# Shaping a minibinder against RaiA

The target was RaiA, a ribosome-associated translation inhibitor, from the Patescibacteria group. The sequence used may represent just one domain of the protein.

Target sequence: MKINIKATNLELTEAIREYAEKKVSSLEKYFQESADDAVAYVEVAKTTMHHKQGDFFKAEVDINFHGQKYFAVCEKADLYASIDEAREQIERQLTAKKDKGDTMFRRGARSIKKMMKGLSDRNPFTSKY

The site lay largely along a helical stretch near the target's C-terminus, with nearby strands and loops alongside. Facing it was a helical minibinder of 89 residues.

Starting binder: MKFEELFELAEKIYRYLMKMAKNEEEREFVREVYEYMRREVLENGGYDDEETVNDLKDELLGIHYFMLKLLAGGDDEIVEELYEEFLDD

This is the structural model for those sequences.
Amino acid sequence: MKINIKATNLELTEAIREYAEKKVSSLEKYFQESADDAVAYVEVAKTTMHHKQGDFFKAEVDINFHGQKYFAVCEKADLYASIDEAREQIERQLTAKKDKGDTMFRRGARSIKKMMKGLSDRNPFTSKY
Amino acid sequence: MKFEELFELAEKIYRYLMKMAKNEEEREFVREVYEYMRREVLENGGYDDEETVNDLKDELLGIHYFMLKLLAGGDDEIVEELYEEFLDD
């Protein structure tokens, strides 16, 4: 997976970069043998919602894989917590999509198996006239 | 979705699968699948209730997804792209 990181209104330290790369790279397992085709864009940002509430930190993760887009944005008082939550939201999207695909495949396979059995039962060469 | 729209869905699935078929053996199999889908709609579509129509719709979509995987040689990335294109059309 290729990971592109940018920072807005904060310094992109080596610690932040390594943490974000580690967390986003942990999603590679959901792309199986095609993980190298995935491109991630990560933005880490310092934001201010209200002058009296202190600083908030945004983590935005956008993963593109074979025309599919997975997007999460999280804003918390701690940047590392924002990165964690953004990663977890992407993981939930990936898990839900895999489960849906598996369910559809099994349903379709059952239907085709039923079709094939019906064709065998009606074949004039396999049944008595 | 209405019962009649299930036939339109089956025909749309047929058109998309025929674009993927690479030889006469695959085209013949896609024709068998199309006839099966039409039979399932006819035999089970005597009830116009939402649950029956939705169940048949889900079966047809499952057949489409399975056939995309079969015709794409198990390439999940191609299957997902083609399935999204199908849904968007």

All structures and binding effects described here were predicted, and none were measured. In each trial, a script made one or more replacements in the best binder so far, the incumbent, and the result was compared with that incumbent.

## 1. E59Y

We began with E59Y, which ranked far worse than the starting design. The binder's Glu59, in helix 3, had rested against the target's Ser111 and hydrogen-bonded to it. With tyrosine, the model could not place the binder reliably. A bulky ring may not have fitted so close to the target helix, though there was no dependable structure to confirm it.

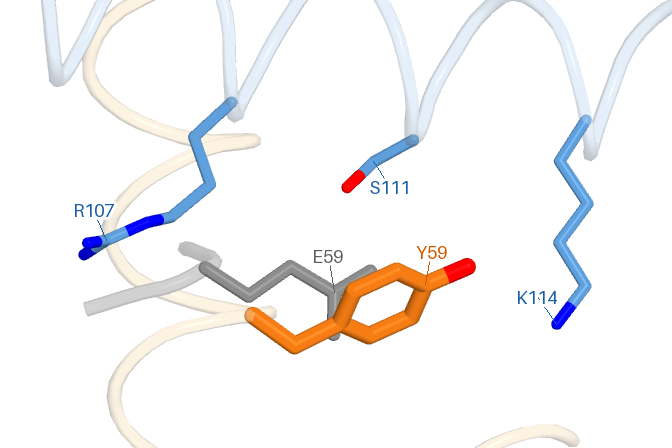
E59Y beside the target's Arg107, Ser111 and Lys114, with the old side chain gray, the new one orange and target residues blue. In every panel, a dashed line is a polar contact in that particular model; the text goes by what most predictions agree on, which may be fewer bonds.

## 2. F29W, K69L and E77T

Together, F29W, K69L and E77T made the design far less likely to bind, by the model. The binder's Phe29 had touched the target's Met115, its Lys69 had lain against Phe105, and its Glu77 had hydrogen-bonded to Ser34 and His66. Again no trustworthy arrangement emerged, and we could not single out a culprit. The starting design remained the incumbent.

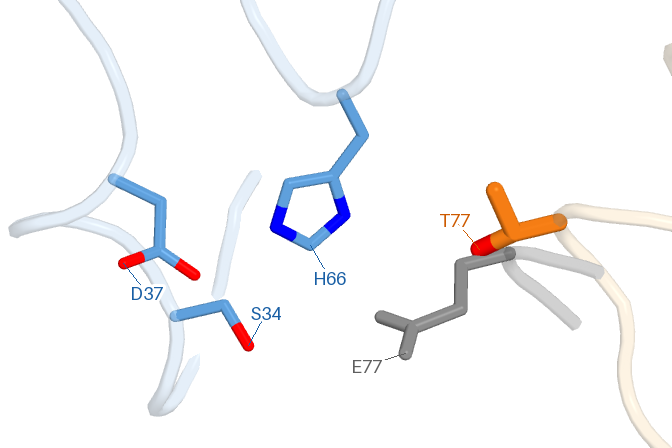
E77T with the target's Ser34, Asp37 and His66.

## 3. E77M

E77M ranked better and became the incumbent. Glutamate at this helix 4 position had made hydrogen bonds, but it had also brought a negative charge near the target's Asp37. Methionine instead nestled against the target's Phe31, Phe65 and Tyr70. A flexible, nonpolar side chain plausibly suited that aromatic cluster while removing the repulsion.

The pose adjusted as well. The binder's Asp75 picked up hydrogen bonds to the target's Ser34, and its Asp58 met Arg107, while its Asp55 lost a salt bridge to that arginine.

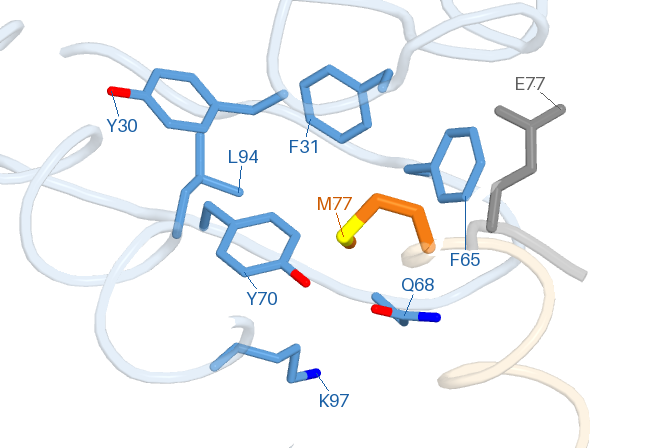
E77M among the target's Phe31, Phe65, Tyr70 and neighbors, with the old binder laid onto the new pose.

## 4. Y83F

With Y83F, the ranking was essentially unchanged, so we kept the incumbent. Either ring in the binder's helix 4 lay against the target's Met104, suggesting that the tyrosine hydroxyl added little.

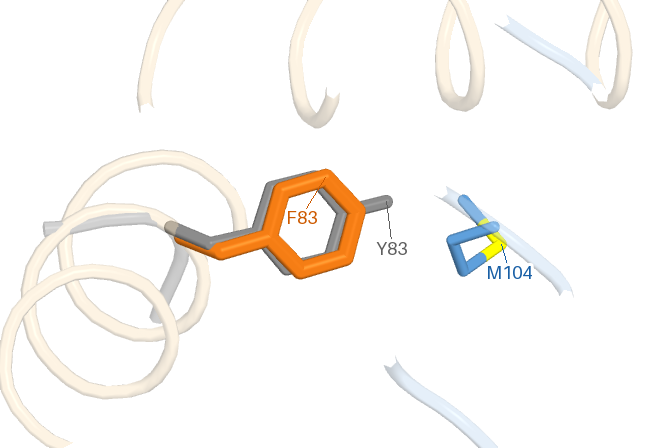
Y83F next to the target's Met104.

## 5. Y36Q

Y36Q ranked worse and was dropped. In helix 2, the binder's Tyr36 had spanned the target's Ser111 and Met115, whereas glutamine reached only Met115. The binder's Phe29 also lost Met115, and its Glu59 lost the hydrogen bond to Ser111. The broad ring probably helped seat its neighbors as well as covering surface itself.

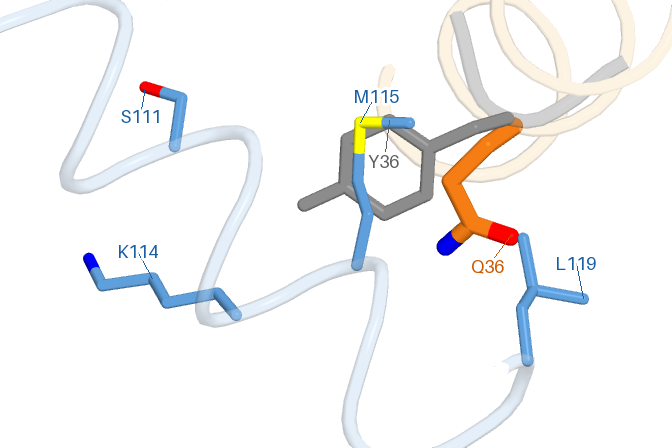
Y36Q with the target's Ser111, Lys114, Met115 and Leu119.

## 6. E81N

E81N made the design more likely to bind, by the model, and was carried forward. In helix 4, the binder's Glu81 had both touched and hydrogen-bonded to the target's His66. Asparagine kept only the touch, so the contacts did not explain the gain. Shedding a charge from an acidic part of the binder may have helped.

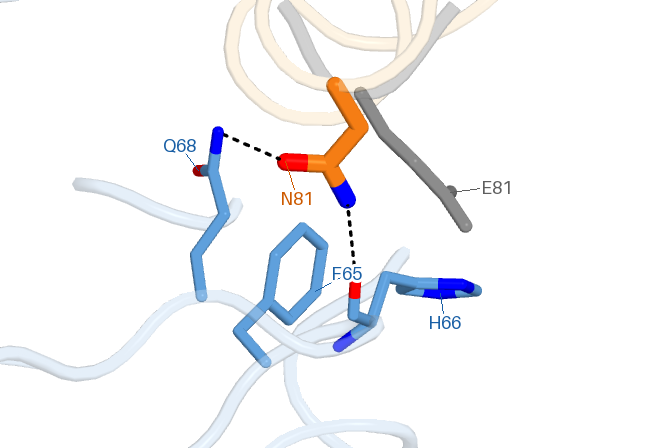
E81N near the target's Phe65, His66 and Gln68.

## 7. D75S

D75S ranked below the new incumbent and was discarded. The binder's Asp75, in the loop before helix 4, had lain against the target's Gln32 and Glu33, hydrogen-bonding to the backbone of Glu33 and Ser34 and to the Ser34 side chain. Serine kept some hydrogen bonding but lost the packing, and the binder's Asp76 lost its salt bridge to the target's Lys98. Aspartate's fit to this loop apparently outweighed any repulsion from Glu33.

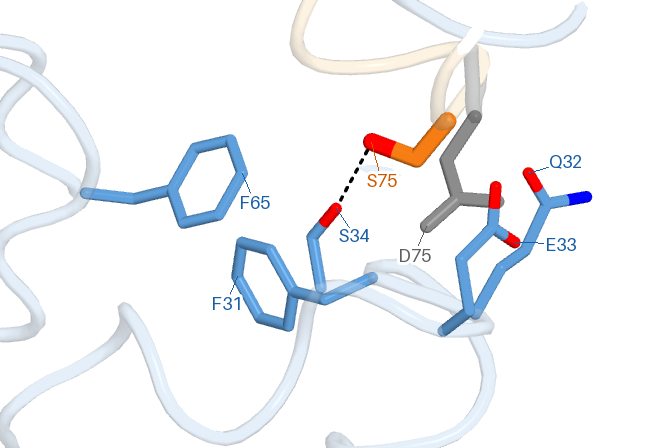
D75S against the target's Phe31, Gln32, Glu33, Ser34 and Phe65.

## 8. D58E, F66Y and D75R

The combination of D58E, F66Y and D75R ranked worse, and the incumbent stayed. In helix 3, the binder's Glu58 still met the target's Arg107, and its Tyr66 covered Phe105, Gly108, Ala109 and Ile112 as phenylalanine had. Its Arg75, however, only grazed the target's Glu33 despite the opposite charge, and the hydrogen bonds to that loop vanished. That made position 75 a suspect, although the replacements were not separated.

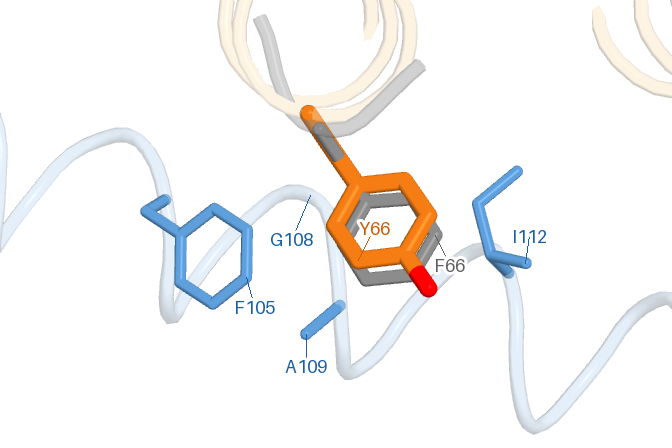
F66Y over the target's Phe105, Gly108, Ala109 and Ile112.

## 9. L42A, N44E and E80M

L42A, N44E and E80M together ranked better, and all three entered the incumbent. Positions 42 and 44, in the binder's helix 2, had no lasting contact with the target before or after. In helix 4, Glu80 had leaned on the target's Lys97, whereas Met80 lay against Lys100 and Met104. The binder's Met77 also gained packing on the target's Leu94 and a backbone hydrogen bond to Gln68.

Methionine can pair well with another methionine and with the hydrocarbon stem of a lysine. That offered a plausible explanation, but the credit belonged to the set.

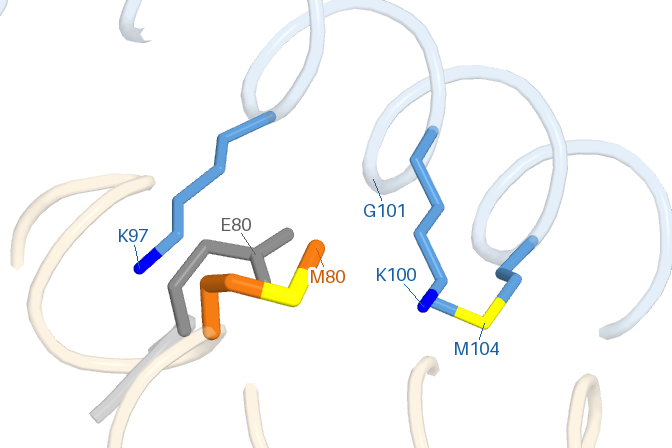
E80M with the target's Lys97, Lys100, Gly101 and Met104.

## 10. I78L

I78L left the design about as likely to bind, by the model, and was not adopted. The binder's Ile78, in helix 4, had packed against the target's Phe65 and His66. Leucine did the same and also reached Ser34, so the extra contact brought no evident benefit.

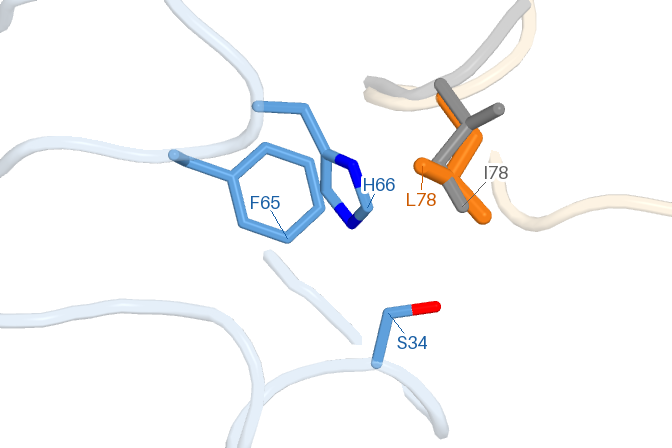
I78L beside the target's Ser34, Phe65 and His66.

## 11. D75L

For D75L, the ranking was far worse, and the incumbent held. Leucine has roughly aspartate's shape, but its side chain cannot hydrogen-bond to the target's Glu33 and Ser34. The model found no convincing placement for this variant. Taken with the serine result, this suggested that the loop needed both aspartate's shape and its polar end.

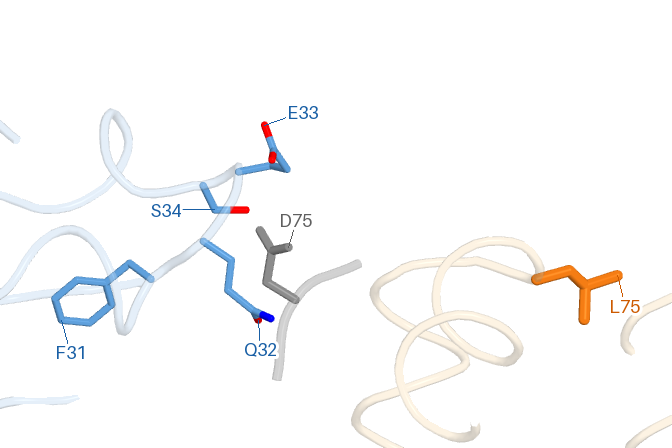
D75L near the target's Phe31, Gln32, Glu33 and Ser34, with the variant laid onto the earlier design's pose.

## 12. E32R

E32R ranked about level with the incumbent and was left behind. Both side chains at this position in the binder's helix 2 merely brushed the target's Met115 and Leu119. The binder's Tyr36 and Ile78 slipped off the target's Ser111 and His66, respectively, without evident cost. Position 32 seemed too peripheral for the charge reversal to matter.

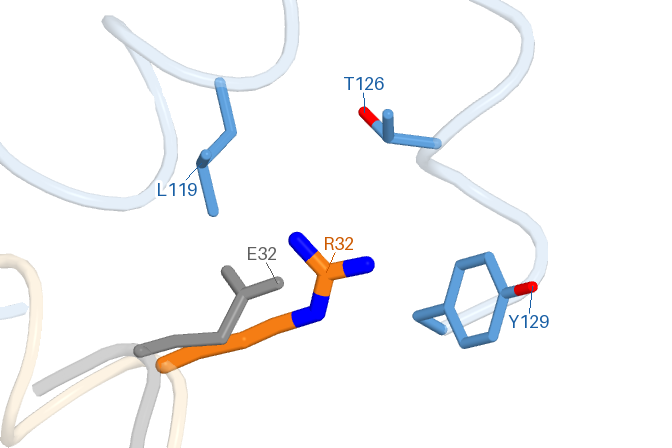
E32R with the target's Leu119, Thr126 and Tyr129.

## 13. D58L

D58L made no appreciable difference to the ranking, and aspartate stayed. Leucine in the binder's helix 3 rested against the target's Arg107 just as aspartate had. This contact evidently did not depend on a negative charge.

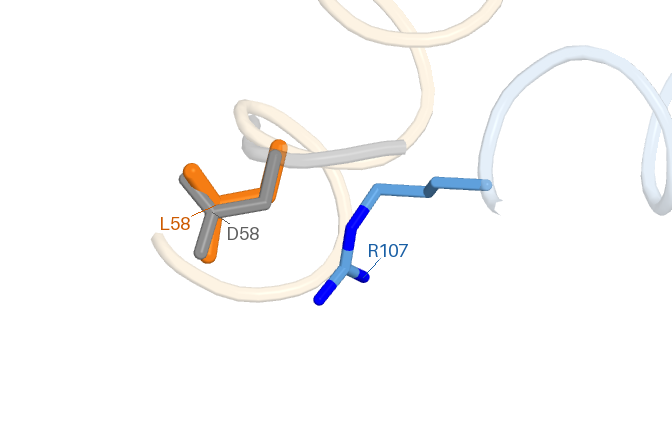
D58L alongside the target's Arg107.

## 14. Y65F, D76F and E84Y

With Y65F, D76F and E84Y, the design was less likely to bind, by the model, and none was kept. The binder's Phe65 preserved tyrosine's contacts with the target's Gly101, Met104 and Phe105. Its Phe76 reached Gly101 and Phe105 but gave up aspartate's hydrogen bonds to Gln32 and salt bridge to Lys98. Its Tyr84 touched the target's Lys97, where glutamate had formed a salt bridge. Trading charge pairs for rings may have been costly, but no single replacement could be blamed.

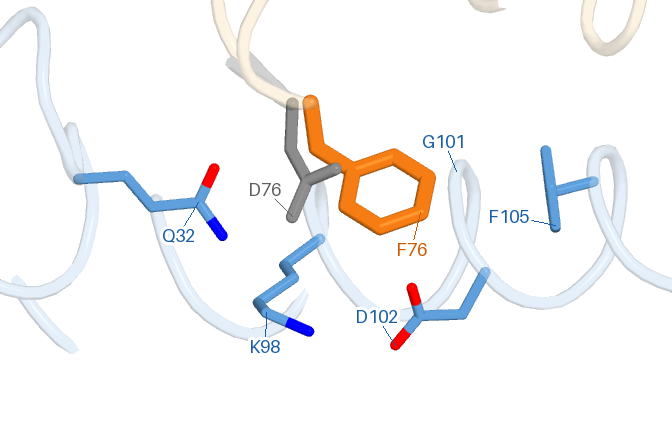
D76F among the target's Gln32, Lys98, Gly101, Asp102 and Phe105.

## 15. M77S

M77S ranked far worse and was rejected. In the incumbent, the binder's Met77 reached the target's Phe31, Phe65, Leu94, Lys97 and Lys98. Serine still touched the phenylalanines and hydrogen-bonded to Ser34, but it lost the helical residues. The binder's Asp75 also lost part of its hold on the target loop. As with the original glutamate, a hydrogen bond seemed a poor substitute for filling this pocket with a long nonpolar chain.

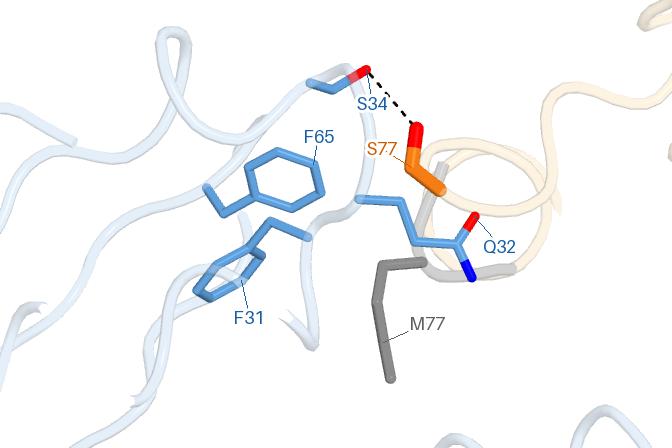
M77S with the target's Phe31, Gln32, Ser34 and Phe65, with the old binder laid onto the new pose.

## 16. F66H, D75T and N81Q

F66H, D75T and N81Q left the design far less likely to bind, by the model, so the incumbent was retained. The binder's His66 lost phenylalanine's contact with the target's Ile112, while hydrogen-bonding to Tyr129 and the backbone of Phe105 and Ala109. Its Thr75 only skimmed the target's Phe31 and Gln32, without aspartate's hydrogen bonds. Its Gln81, like asparagine in the incumbent, hydrogen-bonded to the target's His66 backbone and touched Gln68.

New contacts with the target's Phe125 did not rescue the design. A polar ring on a nonpolar patch and a loosened loop were both plausible causes.

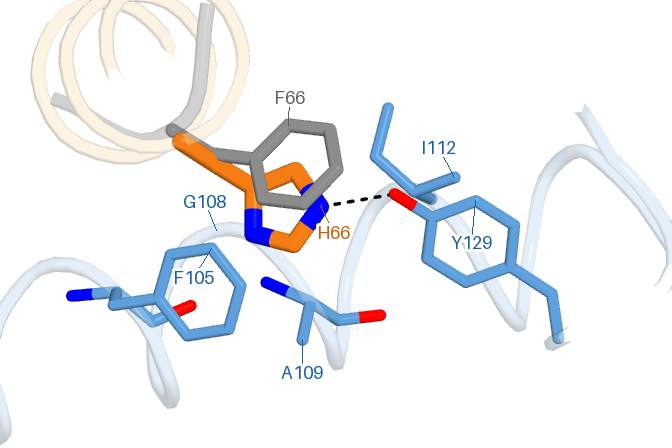
F66H beside the target's Phe105, Gly108, Ala109, Ile112 and Tyr129.

## 17. E84P

E84P ranked far below the incumbent and was set aside. The binder's Glu84 had formed a salt bridge with the target's Lys97, while proline scarcely reached Gln68. The binder's Asp75 and Asp76 also lost some contacts with the target loop. Proline lacks the backbone NH that a helix uses for hydrogen bonding, so distortion of helix 4 may have compounded the missing salt bridge.

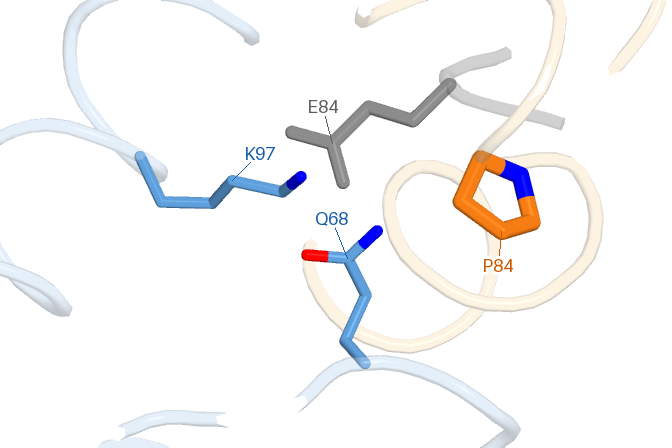
E84P near the target's Gln68 and Lys97.

## 18. E59S

E59S ranked about the same as the incumbent and was not carried forward. The binder's Ser59 made only glancing contact with the target's Arg107 and Ser111, and glutamate's hydrogen bond to Ser111 disappeared. Since serine was tolerated and tyrosine had not been, limited room seemed a better explanation for this position than a need for that bond.

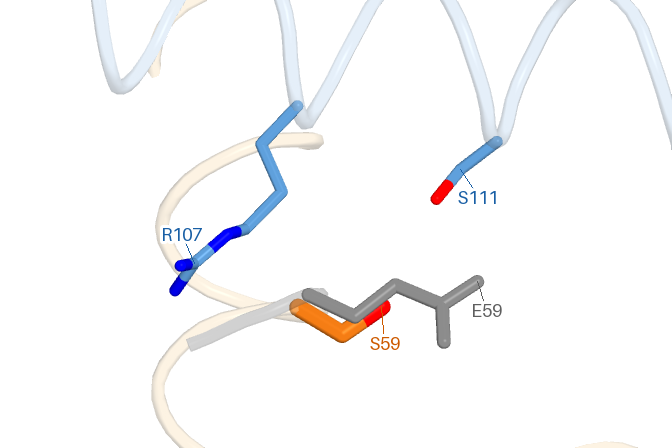
E59S with the target's Arg107 and Ser111.

## The resulting design

The overall best was the design from trial 9, carrying L42A, N44E, E77M, E80M and E81N. It ranked far better than the start, and its interface was predicted with confidence.

Final binder: MKFEELFELAEKIYRYLMKMAKNEEEREFVREVYEYMRREVAEEGGYDDEETVNDLKDELLGIHYFMLKLLAGGDDMIVMNLYEEFLDD

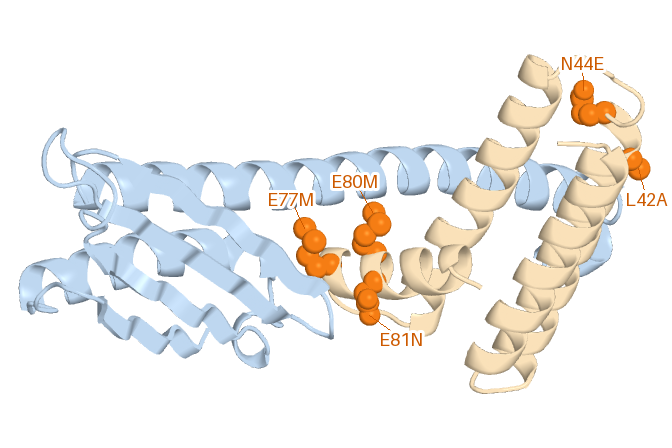
The whole final complex, with the target pale blue, the binder pale orange and side chains that differ from the start as orange spheres.

## What this target wanted from a binder

The predictions favored a long nonpolar side chain beside a precise polar contact. The binder's Met77 filled the pocket around the target's Phe31, Phe65 and Leu94, while its Asp75 held the loop from Gln32 to Ser34. Neutral asparagine was preferred to glutamate at binder position 81. Met80, facing the target's Lys100 and Met104, was supported only as part of a set. The binder's Asp76 and Glu84 paired with the target's Lys98 and Lys97, though the value of those salt bridges was never isolated.

Along the target helix, the predictions favored keeping the binder's Tyr36 over Ser111 and Met115. Its Phe29, Val33, Tyr65 and Phe66 supplied further packing from Gly101 to Met115, but none was tested alone. Binder positions 32, 58, 78 and 83 tolerated the single replacements tried, and position 59 accepted a small side chain.

The things to avoid, by the model, were a bulky ring at binder position 59, a polar side chain at 77, the loss of aspartate at 75 or tyrosine at 36, and proline within helix 4.